# Substitutions in a minibinder against a DUF3368 protein

The target is a DUF3368 domain-containing protein from the Terrabacteria group.

Target sequence: MIIVSNTSPINYLILIGYIHLLPELFQQIIIPKTVYRELSDASAPSPVQNWIATPPDWLKIQPVNQPSDTILDLLDPGERAAIILAQEINADLLLLDDMKARRTATERGFAITGILGILDQAATMKLIDLPVAVQSLQNTSFWASDNLFQKLLDKHSYF

Starting binder sequence: MSELLERLWEIFSDLVRLKYRAAPATIATVDAAFERLFAFAAEHGYTVEDVEDPDAADENARRRR

A model of the two together, with the target as the first chain:
Amino acid sequence: MIIVSNTSPINYLILIGYIHLLPELFQQIIIPKTVYRELSDASAPSPVQNWIATPPDWLKIQPVNQPSDTILDLLDPGERAAIILAQEINADLLLLDDMKARRTATERGFAITGILGILDQAATMKLIDLPVAVQSLQNTSFWASDNLFQKLLDKHSYF
Amino acid sequence: MSELLERLWEIFSDLVRLKYRAAPATIATVDAAFERLFAFAAEHGYTVEDVEDPDAADENARRRR
Repeated sequence: MIIVSNTSPINYLILIGYIHLLPELFQQIIIPKTVYRELSDASAPSPVQNWIATPPDWLKIQPVNQPSDTILDLLDPGERAAIILAQEINADLLLLDDMKARRTATERGFAITGILGILDQAATMKLIDLPVAVQSLQNTSFWASDNLFQKLLDKHSYF
Repeated sequence: MSELLERLWEIFSDLVRLKYRAAPATIATVDAAFERLFAFAAEHGYTVEDVEDPDAADENARRRR
């Protein structure tokens, strides 16, 4: 299974202390060099910069060789790079949170998930305390509606 | 999809990106912008869920008929 990730799912999983879910659920993740640079950038949160300074063996970093196009140019650089890389290597799944990036990837025939889908799968496998994970995520800059968080919690527990 | 709903989704998408990159001092201002966007959407009959996923909103509206 070939899985390409954008910056956002990795950023938030690090911030909430659940980055270990990526090798547990997916075994190996591939990121474009652009995404690696975004995680390393001085503007990234300090825990994210510290983590990516010593990349684990399950995280593969690959260059993107094909050119962009006018639709992809509307996306942020990491998102654009992730979709181009997914096209180059015929990825089975993209990890994307941005709604415009998710729409574009879906239109190009890719399966996608994001941080909420990762937490959903981890909760189904009983790997996490979902209410704790959701509360941690709500303390970051990540945005989702209260209703979406509640639906996720409702799926995995009783009131 | 209505033209208004697509515009609301675009603004929403931009606010999500803005919040992701926001300095801590600006997060409250960005959150207030979300509140104003969704208040405007509600005035036009759109829920938060409609704005989050306009394609599902069109399908859900057809089912409600």

All structures and effects on binding here come from a structure prediction model, and none is measured.

## Y20I/F34N

In the starting design, the first parent, binder Tyr20 on helix 1 rests against target Asn11 and Tyr12, and binder Phe34 on helix 2 against target Trp143. The binding outlook for Y20I/F34N is likely negative. The model finds no reliable placement for this candidate. Losing aromatic surface is a plausible cause, but either substitution could be responsible.

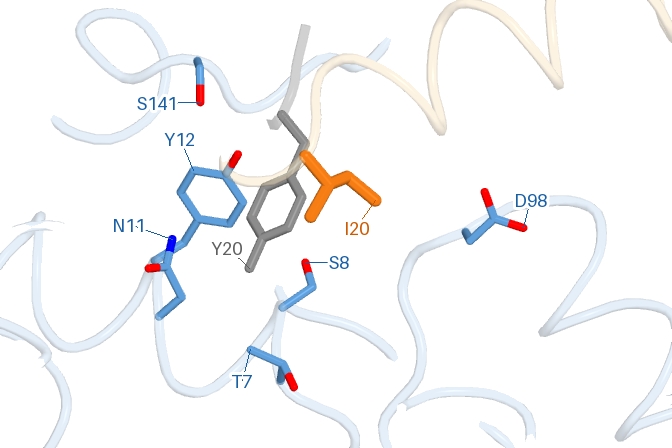
Y20I near target Asn11 and Tyr12, with the old side chain gray, the new one orange and target residues blue. Only one of the repeated predictions is pictured each time, with dashes for its possible hydrogen bonds; some don't hold up in repeat predictions, and the text doesn't count them.

## R17M/E49G

Binder Arg17 on helix 1 forms salt bridges with target Glu79 and Asp98, close to the like charge of target Lys100. Binder Glu49 on helix 3 touches target Asn147. Of parent and candidate, the better predicted binder is the parent. No dependable complex emerges, perhaps because methionine cannot pair with the acids, or because glycine loosens helix 3.

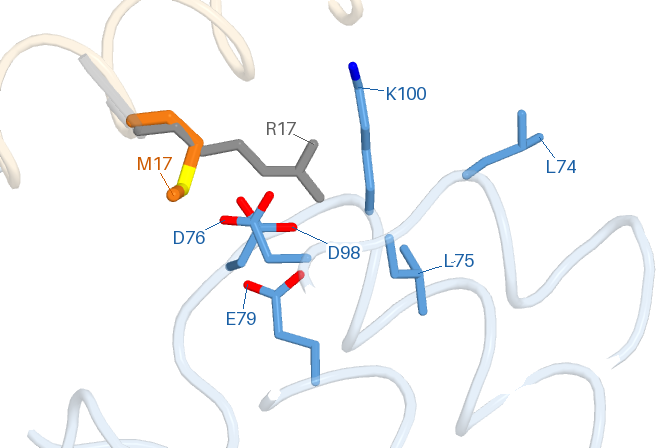
R17M beside target Asp76, Glu79, Asp98 and Lys100.

## F12Y/E52Y

Binder Phe12 on helix 1 lies against target Met99 and Trp143. Binder Glu52 on helix 3 touches that tryptophan and hydrogen-bonds to target Ser145. F12Y/E52Y produces weaker predicted binding. The candidate's placement is uncertain, so the reasons are tentative: a hydroxyl enters a nonpolar contact, and a bulky ring replaces a hydrogen-bonding carboxylate.

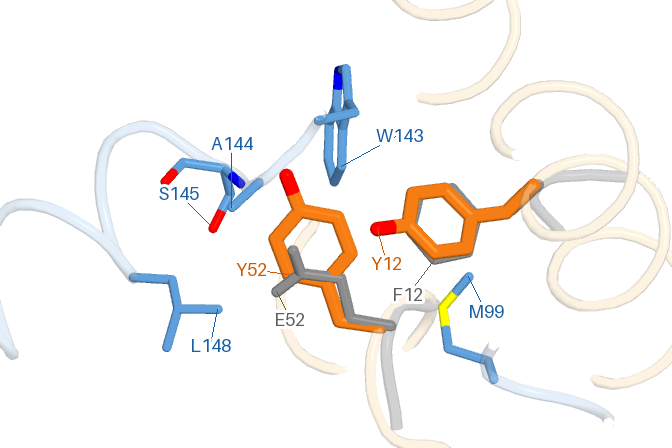
F12Y/E52Y overlaid on the parent's pose, with target Met99, Trp143 and Ser145.

## R17K

Lysine replaces binder Arg17, keeping a positive charge where the parent pairs with target Glu79 and Asp98. On this target R17K is a probable improvement by the model's estimate, and it becomes the parent. Lys17 retains both salt bridges, adds one to target Asp76, and no longer crowds target Lys100. Its compact ammonium group may fit this acidic cluster better than arginine's broad guanidinium.

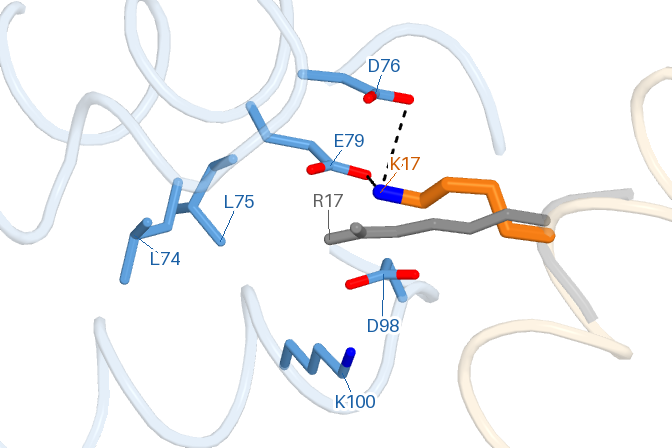
R17K among target Asp76, Glu79, Asp98 and Lys100.

## K19R/N60Y

Binder Lys19 on helix 1 leans on target Ser141 and Trp143, while binder Asn60, in a loop, has no lasting target contact. According to the model, K19R/N60Y likely enhances binding, and both substitutions carry forward.

Arg19 keeps the packing and hydrogen-bonds to the backbone of target Thr140, Ser141 and Phe142. Binder Tyr20 and Ile27 gain contacts with target Ser141, while binder Val16 and Glu52 lose some packing. Guanidinium can reach several carbonyls of an exposed loop, which makes Arg19 a plausible contributor, although its effect is not separated from Tyr60's.

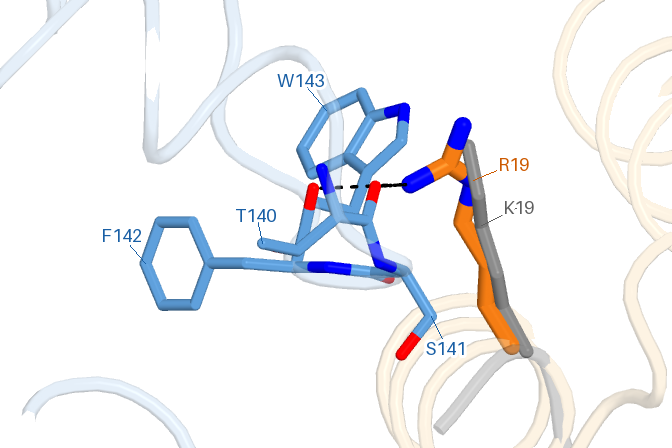
K19R alongside target Thr140, Ser141, Phe142 and Trp143.

## R19K/F38L

Binder Arg19, bonded to the target's loop backbone, reverts to lysine, and binder Phe38, on helix 2 against target Trp143, becomes leucine. In the prediction, the candidate appears to bind far less tightly. Lys19 only grazes target Ser141 and Trp143, Leu38 makes no stable contact, and binder Ile27 leaves Ser141. Weakening two holds on the same loop may explain the size of the drop.

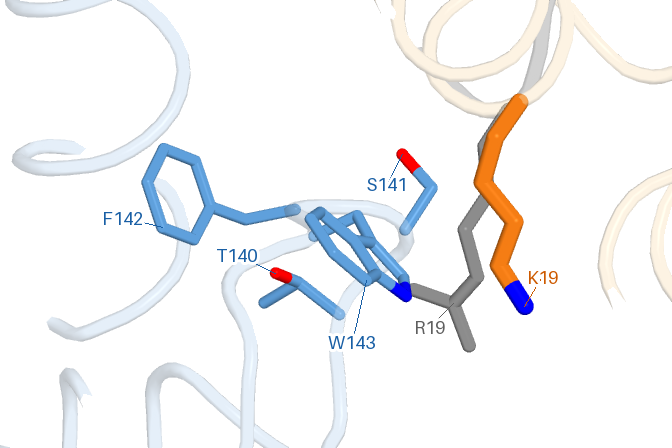
R19K with target Thr140 through Trp143.

## E52R

Binder Glu52 hydrogen-bonds to target Ser145 in the parent. The predicted outlook for E52R is strongly negative. The model cannot place the candidate with confidence. Arginine is longer, oppositely charged and unable to accept a hydrogen bond as a carboxylate does, and any of these could matter.

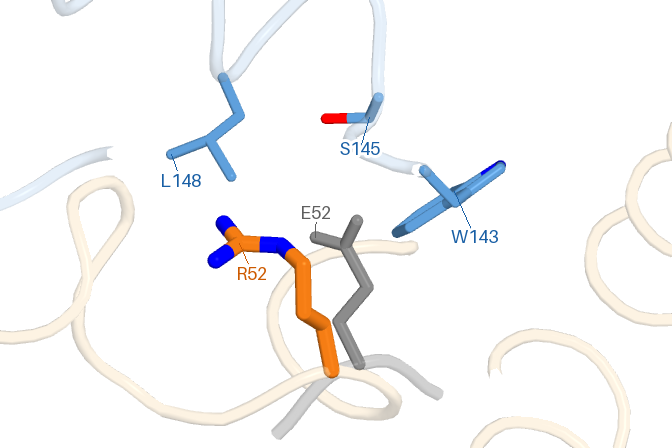
E52R near target Trp143, Ser145 and Leu148.

## F34W

Binder Phe34, which sits against target Trp143, takes a larger aromatic side chain. Of the two designs, the parent is predicted to be by far the better binder. The candidate yields no trustworthy pose. The space beside Trp143 may accommodate a phenyl ring but not an indole.

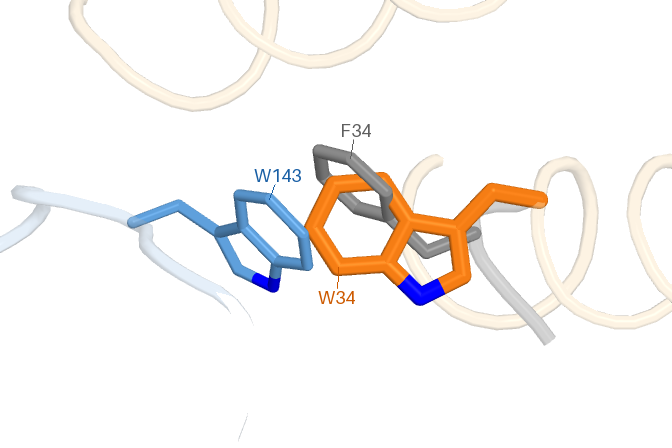
F34W next to target Trp143.

## I27F

Binder Ile27 on helix 2 touches target Ser141. What I27F produces is tighter computed binding, and the candidate becomes the parent. Phe27 covers target Thr140 as well as Ser141. Binder Tyr20 trades target Ser8 for Phe142, and binder Arg19 gives up its bond to the Phe142 backbone. The broad ring probably covers this loop better than a branched chain does.

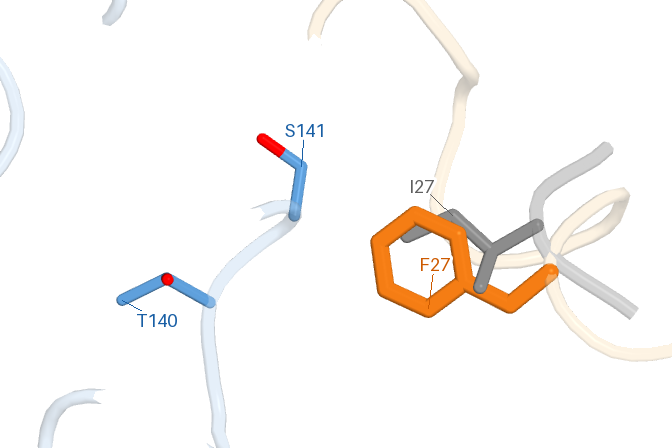
I27F beside target Thr140 and Ser141.

## A22Y

Binder Ala22 lies in a loop and only brushes target Ser141. The model makes A22Y a probable severe impairment. No convincing complex is predicted, so contacts offer no explanation, though the binder's loop may lack room for a ring.

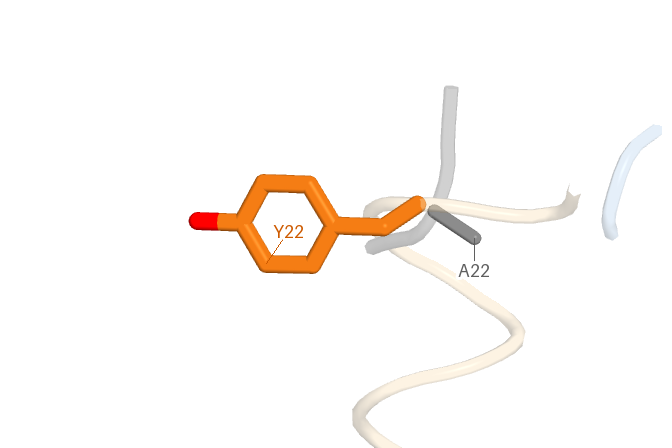
A22Y, with no target residue near enough to draw.

## F27N

A small polar amide replaces binder Phe27, which covers target Thr140 and Ser141. From what the model says, F27N likely diminishes binding a great deal. Asn27 holds no persistent contact with the target. This suggests that reach and packing surface matter here, even though the target residues are polar.

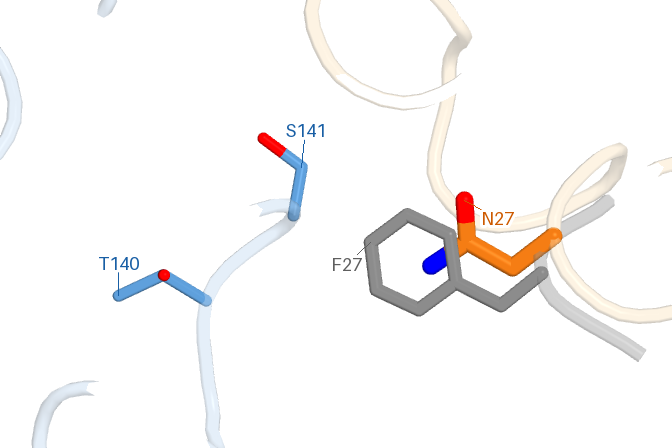
F27N with target Thr140 and Ser141.

## E52Y

Binder Glu52, the hydrogen-bond partner of target Ser145, becomes tyrosine, this time alone. With E52Y, the modelled binder appears to hold the target much less tightly. Tyr52 lies against target Trp143, Ala144 and Leu148, but the Ser145 bond is gone and the pose moves. Together with E52R, this suggests that the site prefers a carboxylate to a bulkier side chain, even one that adds packing.

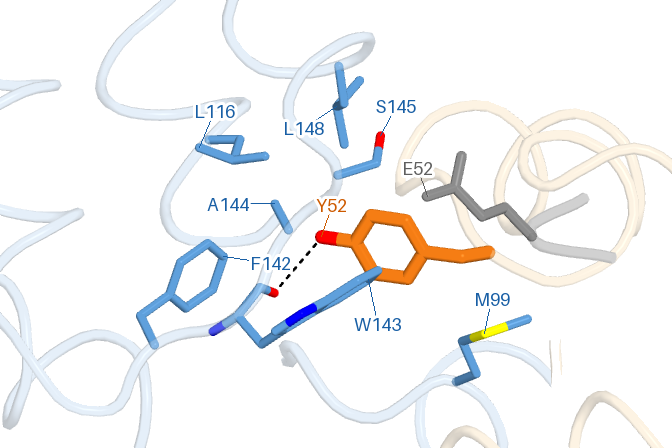
E52Y among target Trp143, Ala144, Ser145 and Leu148.

## S13V

Binder Ser13 on helix 1 nestles against target Met99 and Lys100. The computed outlook for S13V is sharply negative. The binder shifts, leaving Val13 without a steady partner. Binder Asp14 loses its salt bridge to target Lys100, and binder Lys17 its packing against target Asp76 and Asp98. A branched side chain may be too wide where the helix comes this close.

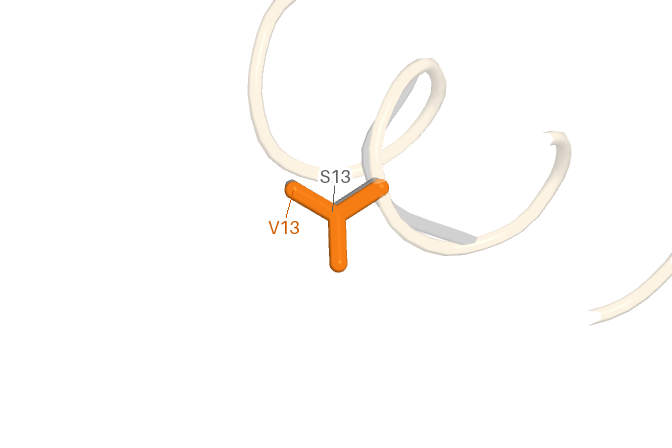
S13V with the parent overlaid on the new pose and no target residue near enough to draw.

## F34L/F38Y

Binder Phe34 and Phe38 both press against target Trp143. Between parent and candidate, the prediction favors the parent. Leu34 still touches Trp143, and Tyr38 hydrogen-bonds to it while packing there and against target Ser145. The pose shifts, however: despite some new contacts elsewhere, binder Trp9, Ser13 and Tyr20 lose contacts with target Lys100, Met99 and Ser141, respectively. The rearrangement may cost more than it returns.

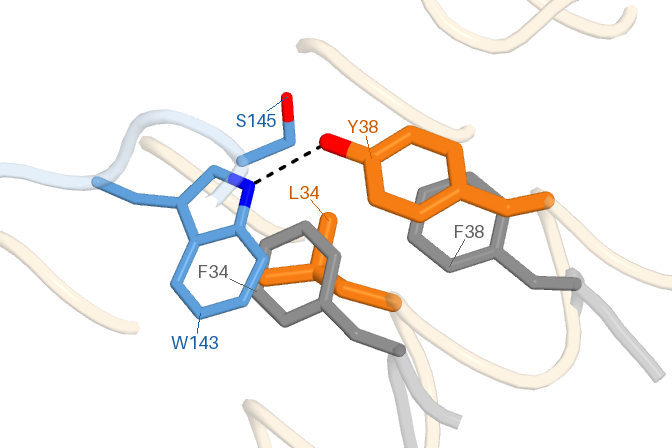
F34L/F38Y around target Trp143 and Ser145.

## F27N/E49D

Binder Phe27 covers target Thr140 and Ser141, and binder Glu49 hydrogen-bonds to target Asn147. F27N/E49D is expected to produce weaker binding. Asn27 only skims Ser141, while Asp49 keeps the Asn147 bond and adds packing there. The drop is smaller than with F27N alone on the same parent, so the shorter acid may partly compensate, though it is not tested by itself.

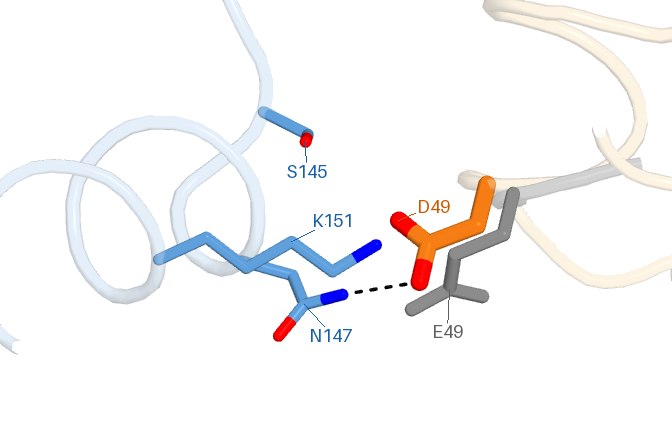
E49D near target Ser145, Asn147 and Lys151.

## W9A/R21P

On helix 1, binder Trp9 spans target Met99, Lys100 and Arg103, and binder Arg21 forms a salt bridge with target Asp76. W9A/R21P is, by computation, a probable large impairment. Ala9 scarcely reaches Met99, Pro21 has no stable partner, and binder Phe12 also loses Met99. The missing indole, the broken salt bridge and proline's strain on a helix could all contribute.

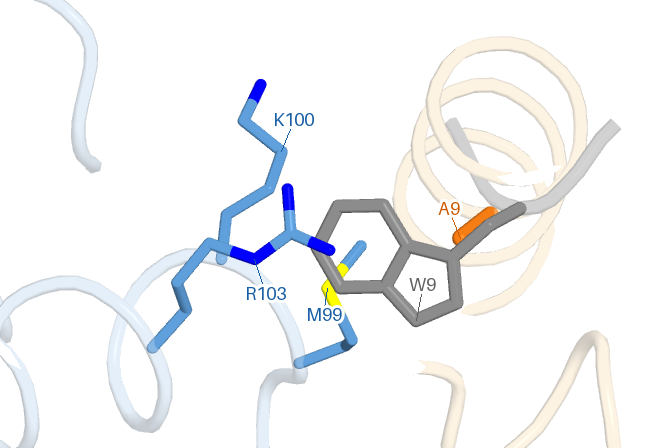
W9A facing target Met99, Lys100 and Arg103.

## E6Q/Y20E

Binder Glu6 on helix 1 forms a salt bridge with target Arg103. Binder Tyr20 rests on target Asp97 and Phe142 and has a backbone hydrogen bond with target Ser141. The model indicates that E6Q/Y20E likely has little effect on binding, and the parent stays. Gln6 hydrogen-bonds to Arg103, and Glu20 keeps the backbone bond without the ring's packing. The surviving bonds may suffice, or the substitutions may offset each other.

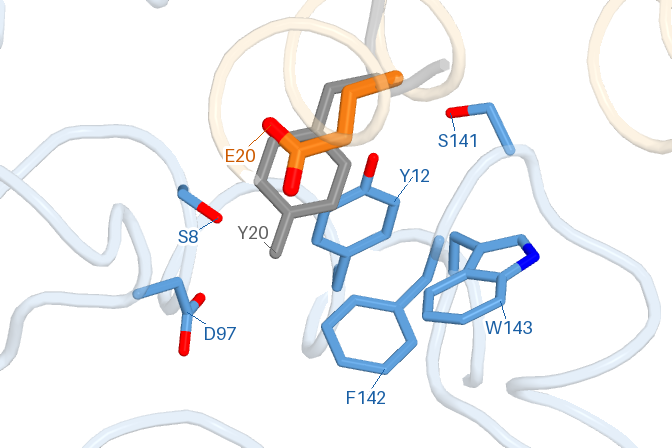
Y20E with target Asp97, Ser141 and Phe142.

## F12L/E59G

Binder Phe12 contacts target Met99 and Trp143, while binder Glu59, in a loop, has no consistent target contact. With F12L/E59G, the binder is predicted to bind more tightly, and both substitutions are kept. Leu12 touches the same two residues and Gly59 gains no partner, so the contacts do not explain the gain. Leucine may fit more easily, or glycine may relax the loop.

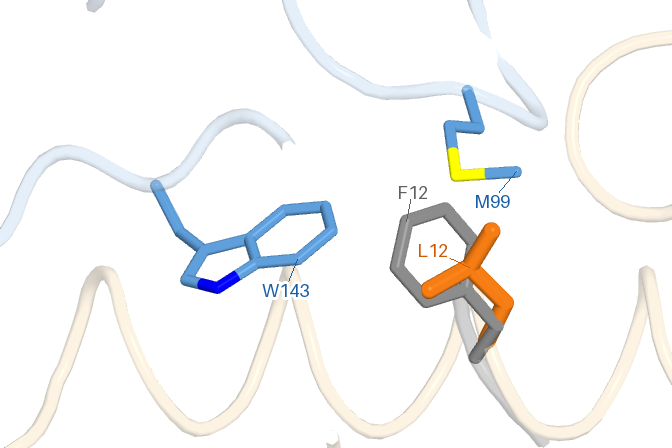
F12L beside target Met99 and Trp143.

## The resulting design

The best design overall carries F12L/R17K/K19R/I27F/E59G/N60Y. It is predicted to bind far better than the starting design, with a confidently modelled interface.

Final binder sequence: MSELLERLWEILSDLVKLRYRAAPATFATVDAAFERLFAFAAEHGYTVEDVEDPDAADGYARRRR

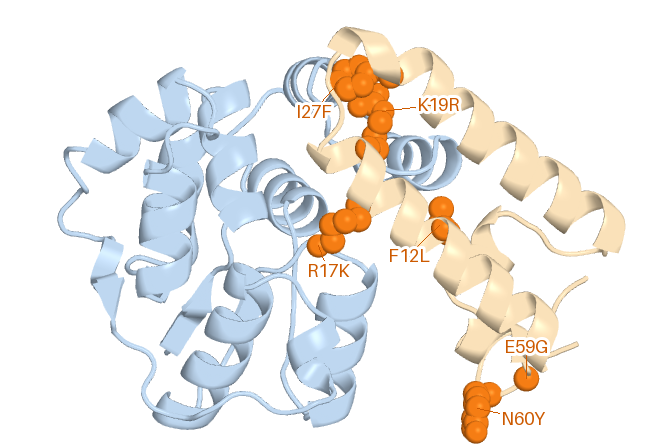
The final complex, with the target pale blue, the binder pale orange and side chains that differ from the start as orange spheres.

## What this target wants from a binder

Along binder helix 1, the predictions favor nonpolar packing bordered by complementary charges. Binder Trp9, Leu12 and Val16 gather around target Met99, and a small Ser13 appears to let the helix sit close. Position 17 does better with lysine than arginine against target Asp76, Glu79 and Asp98. Binder Glu6, Asp14 and Arg21 add salt bridges to target Arg103, Lys100 and Asp76, respectively.

At the target loop from Thr140 to Ser145, the favored binder offers Arg19 to the backbone, Phe27 as a broad cover, Phe34 and Phe38 around target Trp143, and Glu52 as a hydrogen-bond acceptor. An acid at binder position 49 meets target Asn147 nearby. Only R17K and I27F show predicted gains in isolation, while binder positions 6 and 20 tolerate at least the paired E6Q/Y20E.

The predictions argue most clearly against added bulk at binder positions 13, 22 and 34, a small polar residue at 27, and arginine or tyrosine at 52. Paired substitutions also caution against trimming binder Trp9 or Phe38, removing the charge at 17, or putting proline at 21. Every candidate seen to shift the pose fares worse in the predictions, even when it gains local contacts.